# Supplementary Note: Substitutions in a Minibinder against a HEAT Repeat Domain-Containing Protein

The target was a HEAT repeat domain-containing protein from a Deltaproteobacteria bacterium, and the binder was a 79-residue minibinder.

Target sequence: MAEKAKQELGEKLDIRREALIRLLKDPNEEVRQMAASALERLDGMNNLPKIMERYKNGDKQTRLKAIYALGKLGGEEVLPVLIHALENQEEDIRASAIRVLGELKEPSTLPALILRLNDPSITIQTMVAEALGNFRHPNLAGHLIPLLKRGNKYLLIAVLESLGKLNAVSALEEIIKLLEHSEPEVRKTAAKVLGQLQTRE

Starting binder sequence, the first reference: MSRRERLRRAAEKLGEAFLEAGPDSSKLRKVVEAQEEFTREAGGNSEHHKSSRRMAEAHILDGDMEKFRRIWRELLESI

Here is the predicted structure of the unmutated complex.
Amino acid sequence: MAEKAKQELGEKLDIRREALIRLLKDPNEEVRQMAASALERLDGMNNLPKIMERYKNGDKQTRLKAIYALGKLGGEEVLPVLIHALENQEEDIRASAIRVLGELKEPSTLPALILRLNDPSITIQTMVAEALGNFRHPNLAGHLIPLLKRGNKYLLIAVLESLGKLNAVSALEEIIKLLEHSEPEVRKTAAKVLGQLQTRE
Amino acid sequence: MSRRERLRRAAEKLGEAFLEAGPDSSKLRKVVEAQEEFTREAGGNSEHHKSSRRMAEAHILDGDMEKFRRIWRELLESI
Repeated sequence: MAEKAKQELGEKLDIRREALIRLLKDPNEEVRQMAASALERLDGMNNLPKIMERYKNGDKQTRLKAIYALGKLGGEEVLPVLIHALENQEEDIRASAIRVLGELKEPSTLPALILRLNDPSITIQTMVAEALGNFRHPNLAGHLIPLLKRGNKYLLIAVLESLGKLNAVSALEEIIKLLEHSEPEVRKTAAKVLGQLQTRE
Repeated sequence: MSRRERLRRAAEKLGEAFLEAGPDSSKLRKVVEAQEEFTREAGGNSEHHKSSRRMAEAHILDGDMEKFRRIWRELLESI
């Protein structure tokens, strides 16, 4: 039953692959380039179980490469594994997952990403704050504003910069308070971000 | 419990977890757990995964609770 279905899926992927291979000789360069890109994606999808096995059973370097490969492949199939990686005991694994998920920008991954704002590692908190800023969706500001009360200056700078990218006008009062911060770099960043905020009208 | 019943329960838990969490980032643990359960129970059904994605989008990105509740209701009715 399952073996037969896997065989039929493999045959359909082969037909699609063969059709795309013919387009590598198309007279139009953009068609040739798109066919090459599609073939790379198909080859990645055919290797998805192997990539997932490498993530689960490999050493740290192999797992990091697997996370990068999952991000390049994309699609809904890779999201559960990347979300699971956010809970990994190794900080480097969590960081790689955050970087990849931040580039994919899939809304369904936001609950797991936002939860990492409470990660025990300040480095991870900083990376998530940066990733959320790159979503460029103003409603994410509410998750970042509470971090302005934490004491780490590098986290504060990252949060301030992300609030700027989000055009977080709702953070105005909290950013103004940071103009009195003891660290010059925090004061400088707060002033920069206040200058960037665009009010409607 | 049948597959349909497990899926419906997972979809109910998903919507309830979103409503309970609200804007508090520290309370998203239940949402993540409910998403994992729903993803497992939905299996290969792309329409159920699309509904789950639209729920997260409406709730977290749009902040539109009427849209969120409509999508959630439609998901439950489809099961």

All structures described here were computer models, and every statement about binding was a prediction drawn from them, not a laboratory measurement.

## Q35K/A56Q

The first candidate changed two helical positions of the binder. Gln35, in helix 2, hydrogen-bonded through its side chain to the backbone of target Ser108 and packed against target Pro111. Ala56, in helix 3, made only slight contact with target Pro107 and Ser108. The candidate was far inferior to the reference by the score, and the reference was retained. The model gave no reliable placement for the altered complex, so the new contacts of Lys35 and Gln56 could not be read. Lysine replaced a neutral polar group with a charged one and glutamine added bulk at a small residue; either might have contributed, but the pair did not separate them.

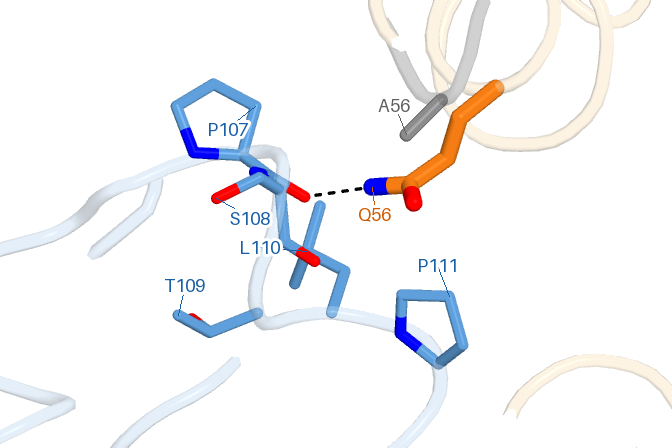
Close-up of A56Q near target Pro107, Ser108, Thr109, Leu110 and Pro111, with the old side chain in gray, the new one in orange and the target residues in blue. These views use one predicted model apiece and draw its polar contacts as dashes; the text counts only contacts that most of the models share.

## L61Y

Leu61, in helix 3 of the binder, packed against target Pro107, Leu110, His137 and Leu140, while its backbone hydrogen-bonded to target His137 and Asn139. Tyrosine was substituted here alone. Predicted affinity was much lower than for the reference, which stayed in place. Tyr61 still packed against the same target residues, but its backbone kept only the hydrogen bond to Asn139. Elsewhere, binder Arg29 no longer packed against target Leu115, although binder His49 gained contact with target Glu76. A likely reason is that the larger, partly polar side chain suited this largely nonpolar site less well than leucine.

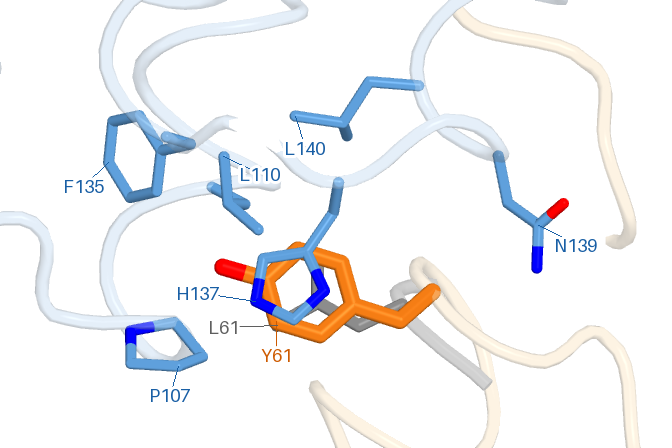
Close-up of L61Y with target Pro107, Leu110, Phe135, His137, Asn139 and Leu140.

## S25T/R53H

Ser25, in the loop before helix 2 of the binder, packed against target His143, and Arg53, in helix 3, packed against target Ser108. Both were replaced in one candidate, which ranked worse than the reference and was not carried forward. Thr25 exchanged the His143 contact for a hydrogen bond to target Asn118. His53 still packed against Ser108, but binder Gln35 lost its packing against target Pro111. That lost contact may have contributed to the decline; the share of each substitution remained unknown.

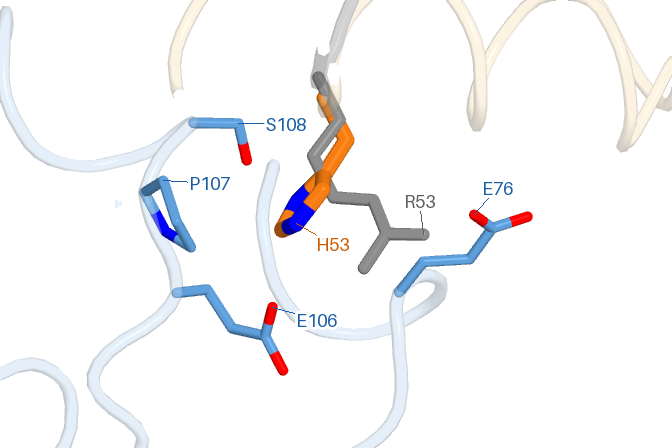
Close-up of R53H with target Glu76, Glu106, Pro107 and Ser108.

## F18L/E57T

Phe18, in helix 1 of the binder, packed its aromatic ring against target Pro111. Glu57, in helix 3, packed against target Pro107. With both replaced, the candidate was predicted to bind far less well than the reference, which was kept. Leu18 made no lasting contact with the target, and Thr57 only grazed Pro107, while binder His49 gained packing against target Glu76. Both new side chains were smaller than the old ones, which probably explains the thinner contact, though the two effects could not be told apart.

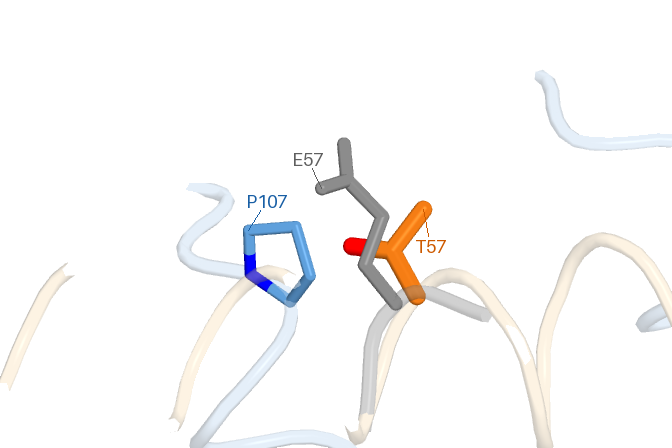
Close-up of E57T with target Pro107.

## S26N

Ser26, beside Ser25 in the binder loop, made marginal contact with target Asn118. Asparagine was introduced here as a single substitution. The score was essentially unchanged, and the reference was retained. Asn26 formed a hydrogen bond to target Asn118, and neighboring Ser25 gained one to target His143. These additional polar contacts brought no clear predicted benefit, perhaps because such groups can also hydrogen-bond to water when the binder is free.

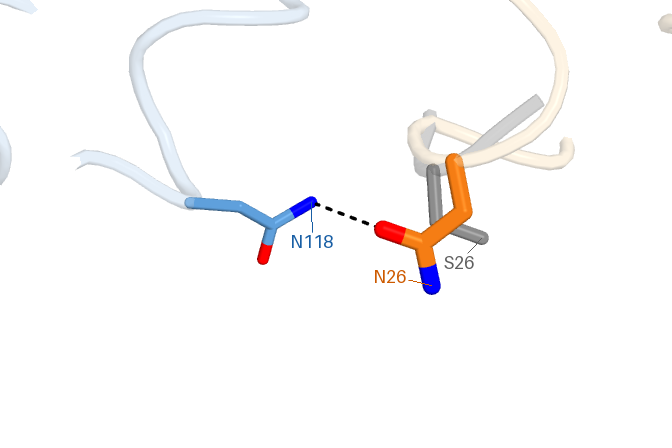
Close-up of S26N with target Asn118.

## L28V

Leu28, in helix 2 of the binder, packed against target Ile114 and Leu115. Valine, also nonpolar but smaller, was tested alone. The substitution was predicted to impair binding, and the reference stood. Val28 kept both contacts and also reached target Pro111, so its own packing did not account for the decline. However, binder Arg29 lost its salt bridge with target Glu87. Losing that pairing of opposite charges was a plausible cause.

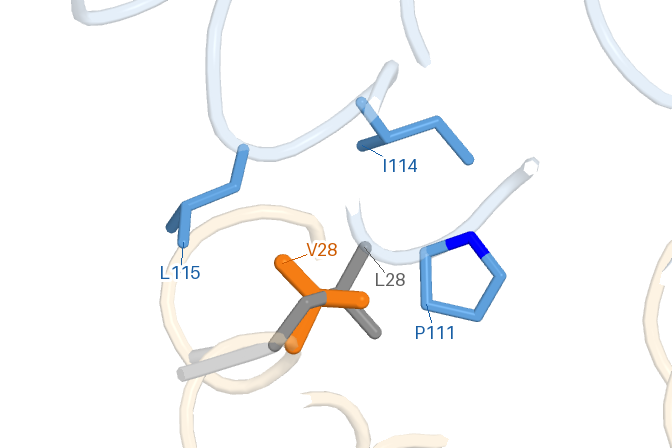
Close-up of L28V with target Pro111, Ile114 and Leu115.

## Q35Y/L61E

This candidate returned to two positions in the reference: Gln35, with its side-chain hydrogen bond to the backbone of target Ser108 and its packing against Pro111, and Leu61, packed among target Pro107, Leu110, His137 and Leu140. Tyrosine and glutamate replaced them. By the score the result was far inferior, so the reference did not change. Tyr35 packed against target Ile83 and Ser108 without the former hydrogen bond. Glu61 hydrogen-bonded to His137 but no longer packed against Leu110 or Leu140, and binder Phe18 lost contact with target Pro111. A charged group in a largely nonpolar site was probably unfavorable, although the Q35Y contribution was not isolated.

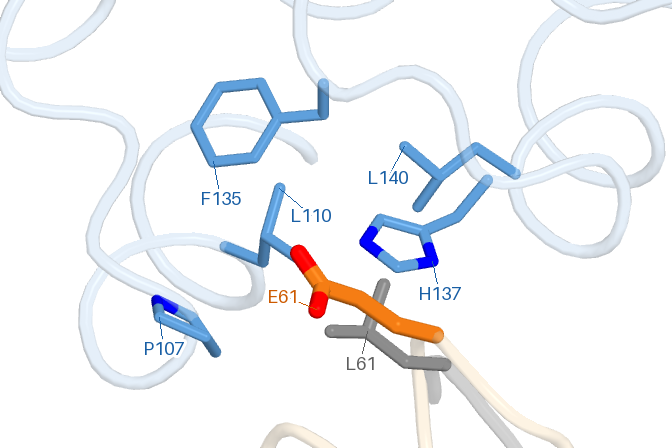
Close-up of L61E with target Pro107, Leu110, Phe135, His137 and Leu140.

## S25D/E57L

Ser25 packed against target His143 and Glu57 against target Pro107. Aspartate was placed at the first position and leucine at the second. The candidate ranked far worse, and the reference was kept. Asp25 packed against target Ile114 and His143 and hydrogen-bonded to His143, while Leu57 still packed against Pro107. The modeled contacts were therefore preserved or extended, and they did not explain the large predicted loss.

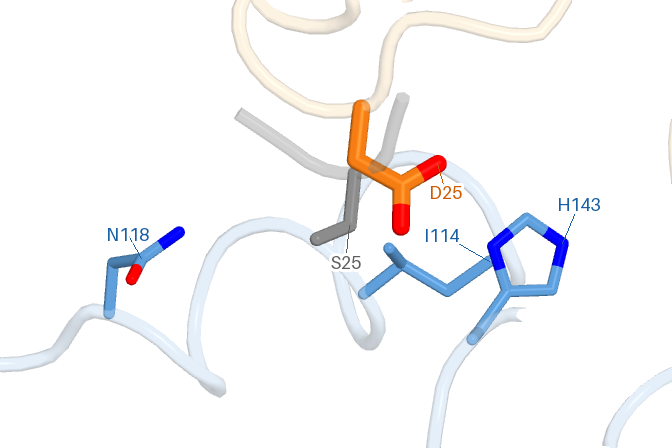
Close-up of S25D with target Ile114, Asn118 and His143.

## Q35K/D62W

Lysine was placed again at Gln35, the residue bonded to the backbone of target Ser108, this time together with tryptophan at Asp62. Asp62, near the end of helix 3 in the binder, had a backbone hydrogen bond to target Asn139. Predicted affinity fell far below that of the reference, which remained unchanged. The complex was again modeled without a trustworthy placement, leaving no contacts to interpret for Lys35 or Trp62. Tryptophan was much larger than aspartate and may have been hard to accommodate, but Q35K was an equally possible source of the loss.

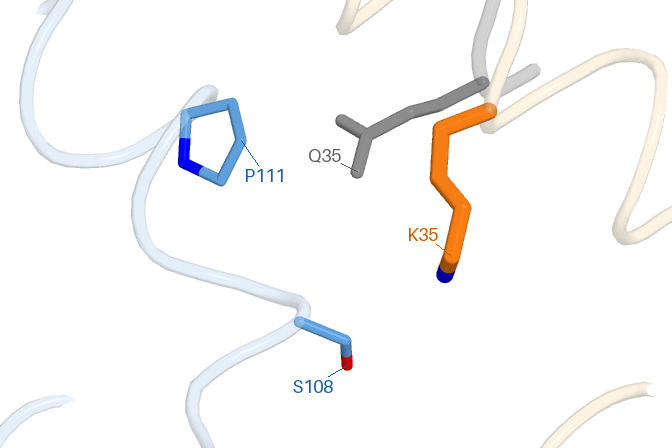
Close-up of Q35K with target Ser108 and Pro111.

## S26E/V31F

Ser26 lay in the loop, barely reaching target Asn118, and Val31, in helix 2 of the binder, packed against target Pro111. Glutamate and phenylalanine were substituted together. The combination was predicted to impair binding severely, and the reference was retained. No dependable arrangement of the complex emerged, so the contacts of Glu26 and Phe31 stayed unknown. Phenylalanine may have been too large for the space occupied by valine, but the added negative charge at position 26 could not be excluded.

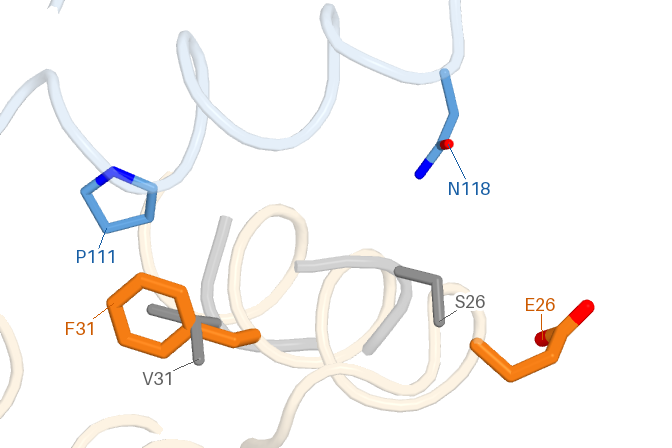
Close-up of V31F and S26E with target Pro111 and Asn118.

## S25P/L61P

Proline was introduced at both Ser25, which packed against target His143, and Leu61, which combined nonpolar packing with backbone hydrogen bonds to target His137 and Asn139. The candidate was far inferior by the score and was set aside. Its placement on the target was not modeled with confidence, so no new contacts could be assigned. Proline generally disrupts helices, and at position 61, within helix 3, this was a likely contributor; the effect of S25P remained unresolved.

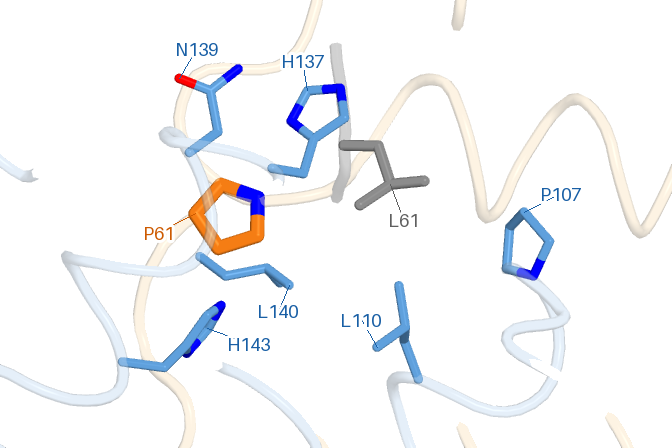
Close-up of L61P, with the variant laid onto the earlier design's pose, near target Pro107, Leu110, His137, Asn139, Leu140 and His143.

## H48L/G63N

His48, in helix 3 of the binder, made no lasting contact with the target, and Gly63, in the loop that follows, only brushed target Asn139. Leucine and asparagine were substituted together. The candidate was superior by the score and became the new reference. Leu48 still made no steady target contact, and Asn63 touched Asn139 as lightly as glycine had. The direct contacts thus gave no reason for the predicted gain, and neither substitution could be credited separately.

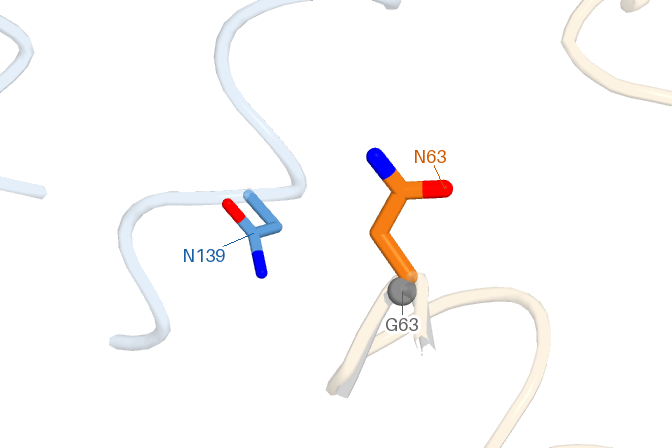
Close-up of G63N with target Asn139.

## P23G/A42K

The next candidate was built on the reference carrying H48L/G63N. Pro23, in the binder loop, lightly touched target His143, and Ala42, near the end of helix 2, had no steady target contact. With glycine and lysine in their places, predicted affinity was higher, and both substitutions were carried forward. Gly23 still only grazed His143, Lys42 came into slight contact with target Glu76, and binder Ser25 gained a hydrogen bond to His143. Attraction between the positive lysine and the negative glutamate may have helped, although P23G was not tested apart from it.

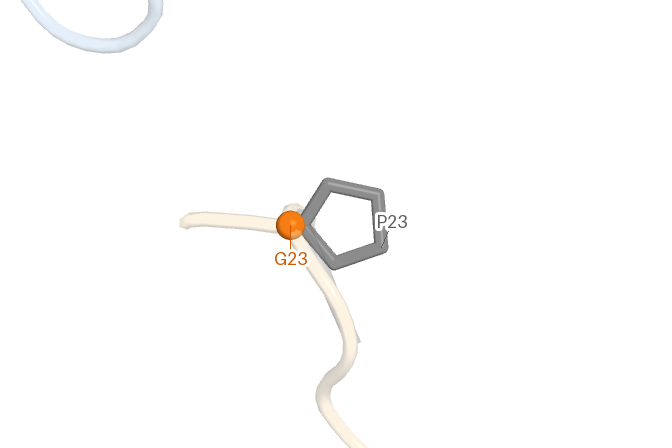
Close-up of P23G, with no target residue close enough to be drawn.

## S52L

Ser52, in helix 3 of the binder, made no lasting contact with the target in the updated reference. It was replaced by leucine, with no other change. The candidate ranked better, and S52L joined the reference. Leu52 packed against target Ser108. The longer, nonpolar side chain probably improved the predicted fit by covering surface that serine had not reached.

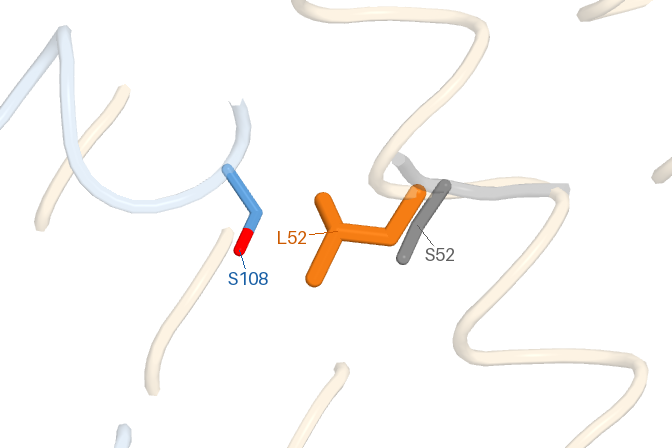
Close-up of S52L with target Ser108.

## F18L/D62Y

Leucine was tried again at Phe18, which packed against target Pro111, now alongside tyrosine at Asp62, which made slight contact with target Asn139 in the current reference. The pair was predicted to weaken binding, and the reference was left as it was. Leu18 again lost steady contact with the target, while Tyr62 packed against target His137. The new aromatic contact evidently did not offset the overall loss, and the smaller, non-aromatic side chain at position 18 was a plausible contributor.

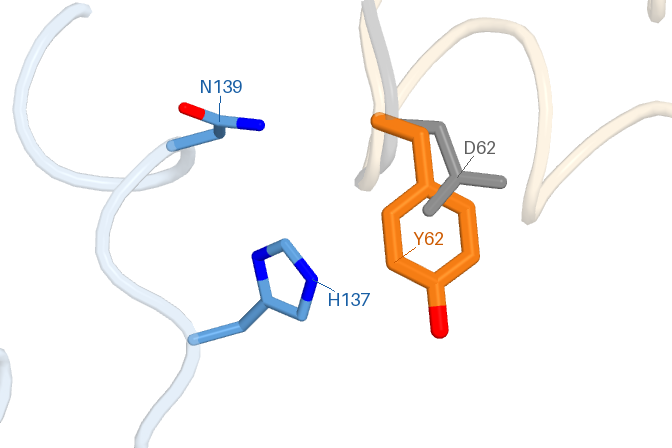
Close-up of D62Y with target His137 and Asn139.

## T39V/L61W

Thr39, in helix 2 of the binder, packed against target Pro80. Leu61 packed against target Pro107, Leu110, His137 and Leu140, with a backbone hydrogen bond to Asn139. Valine and tryptophan were substituted at these positions. The candidate ranked far worse than the reference, which was retained. Val39 still packed against Pro80, and Trp61 preserved all the listed contacts of leucine, so contact identity did not explain the result. The much larger tryptophan may have fitted poorly, but T39V was not examined separately.

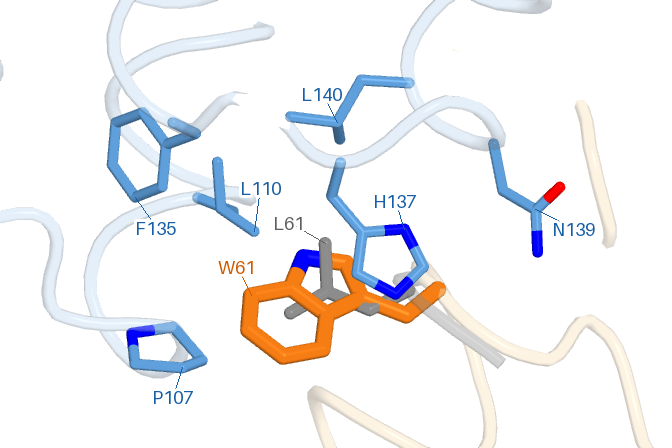
Close-up of L61W with target Pro107, Leu110, Phe135, His137, Asn139 and Leu140.

## E36D

Glu36, in helix 2 of the binder, had no steady contact with the target. Aspartate, which kept the negative charge on a shorter side chain, was substituted alone. The score was practically the same, and the reference was not replaced. Asp36 likewise made no lasting target contact, consistent with a conservative change away from the main interface.

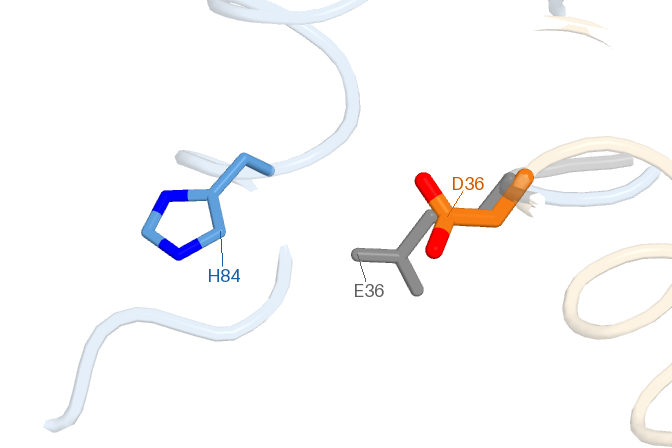
Close-up of E36D with target His84.

## Final design

The best design overall was the reference carrying H48L/G63N, P23G/A42K and S52L. It ranked far better than the starting binder, and its interface was modeled with confidence.

Final binder sequence: MSRRERLRRAAEKLGEAFLEAGGDSSKLRKVVEAQEEFTREKGGNSELHKSLRRMAEAHILDNDMEKFRRIWRELLESI

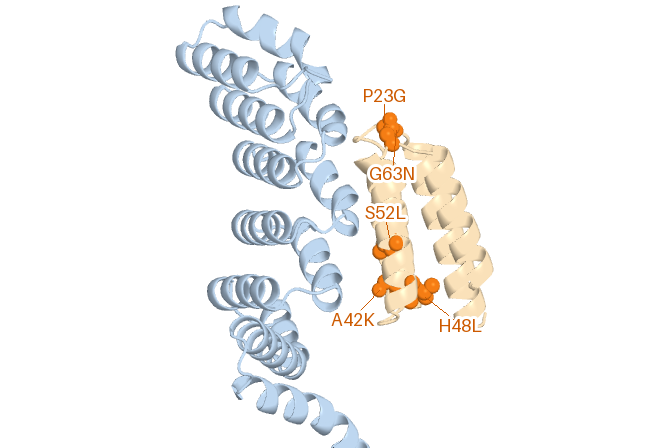
The whole final complex, with the target in pale blue, the binder in pale orange and the side chains that differ from the start shown as orange spheres.

## What this target wanted from a binder

The predictions favored a nonpolar core against the target's Pro107, Leu110, Pro111, Ile114 and Leu115. In the final model, binder Phe18, Leu28, Val31, Val32, Ile60 and Leu61 supplied it. Leucine at position 61 had the strongest support: tyrosine alone was far worse, and candidates containing glutamate, proline or tryptophan there also fell sharply, though each of those carried a second substitution. At position 28, leucine was favored over valine. Keeping phenylalanine at 18 and valine at 31 was also favored, but more cautiously, because their replacements were tested only in pairs.

Around this core, the predictions favored matched polar and charged groups. Gln35 was best kept for its hydrogen bond to the backbone of Ser108; every candidate that replaced it did far worse, always with another change present. Arg29 paired with target Glu87, and in the final model Arg53 paired with target Glu106. Lysine at 42 was compatible with nearby Glu76, and leucine at 52 was favored on its own for packing against Ser108.

The predictions advised against bulk, charge or proline at position 61, and against assuming that an added contact improves binding. S26N gained hydrogen bonds without a clear benefit, and S25D/E57L kept its contacts yet ranked far worse. Conversely, H48L/G63N improved the prediction without a visible new contact, so positions at the edge of the interface also deserved testing.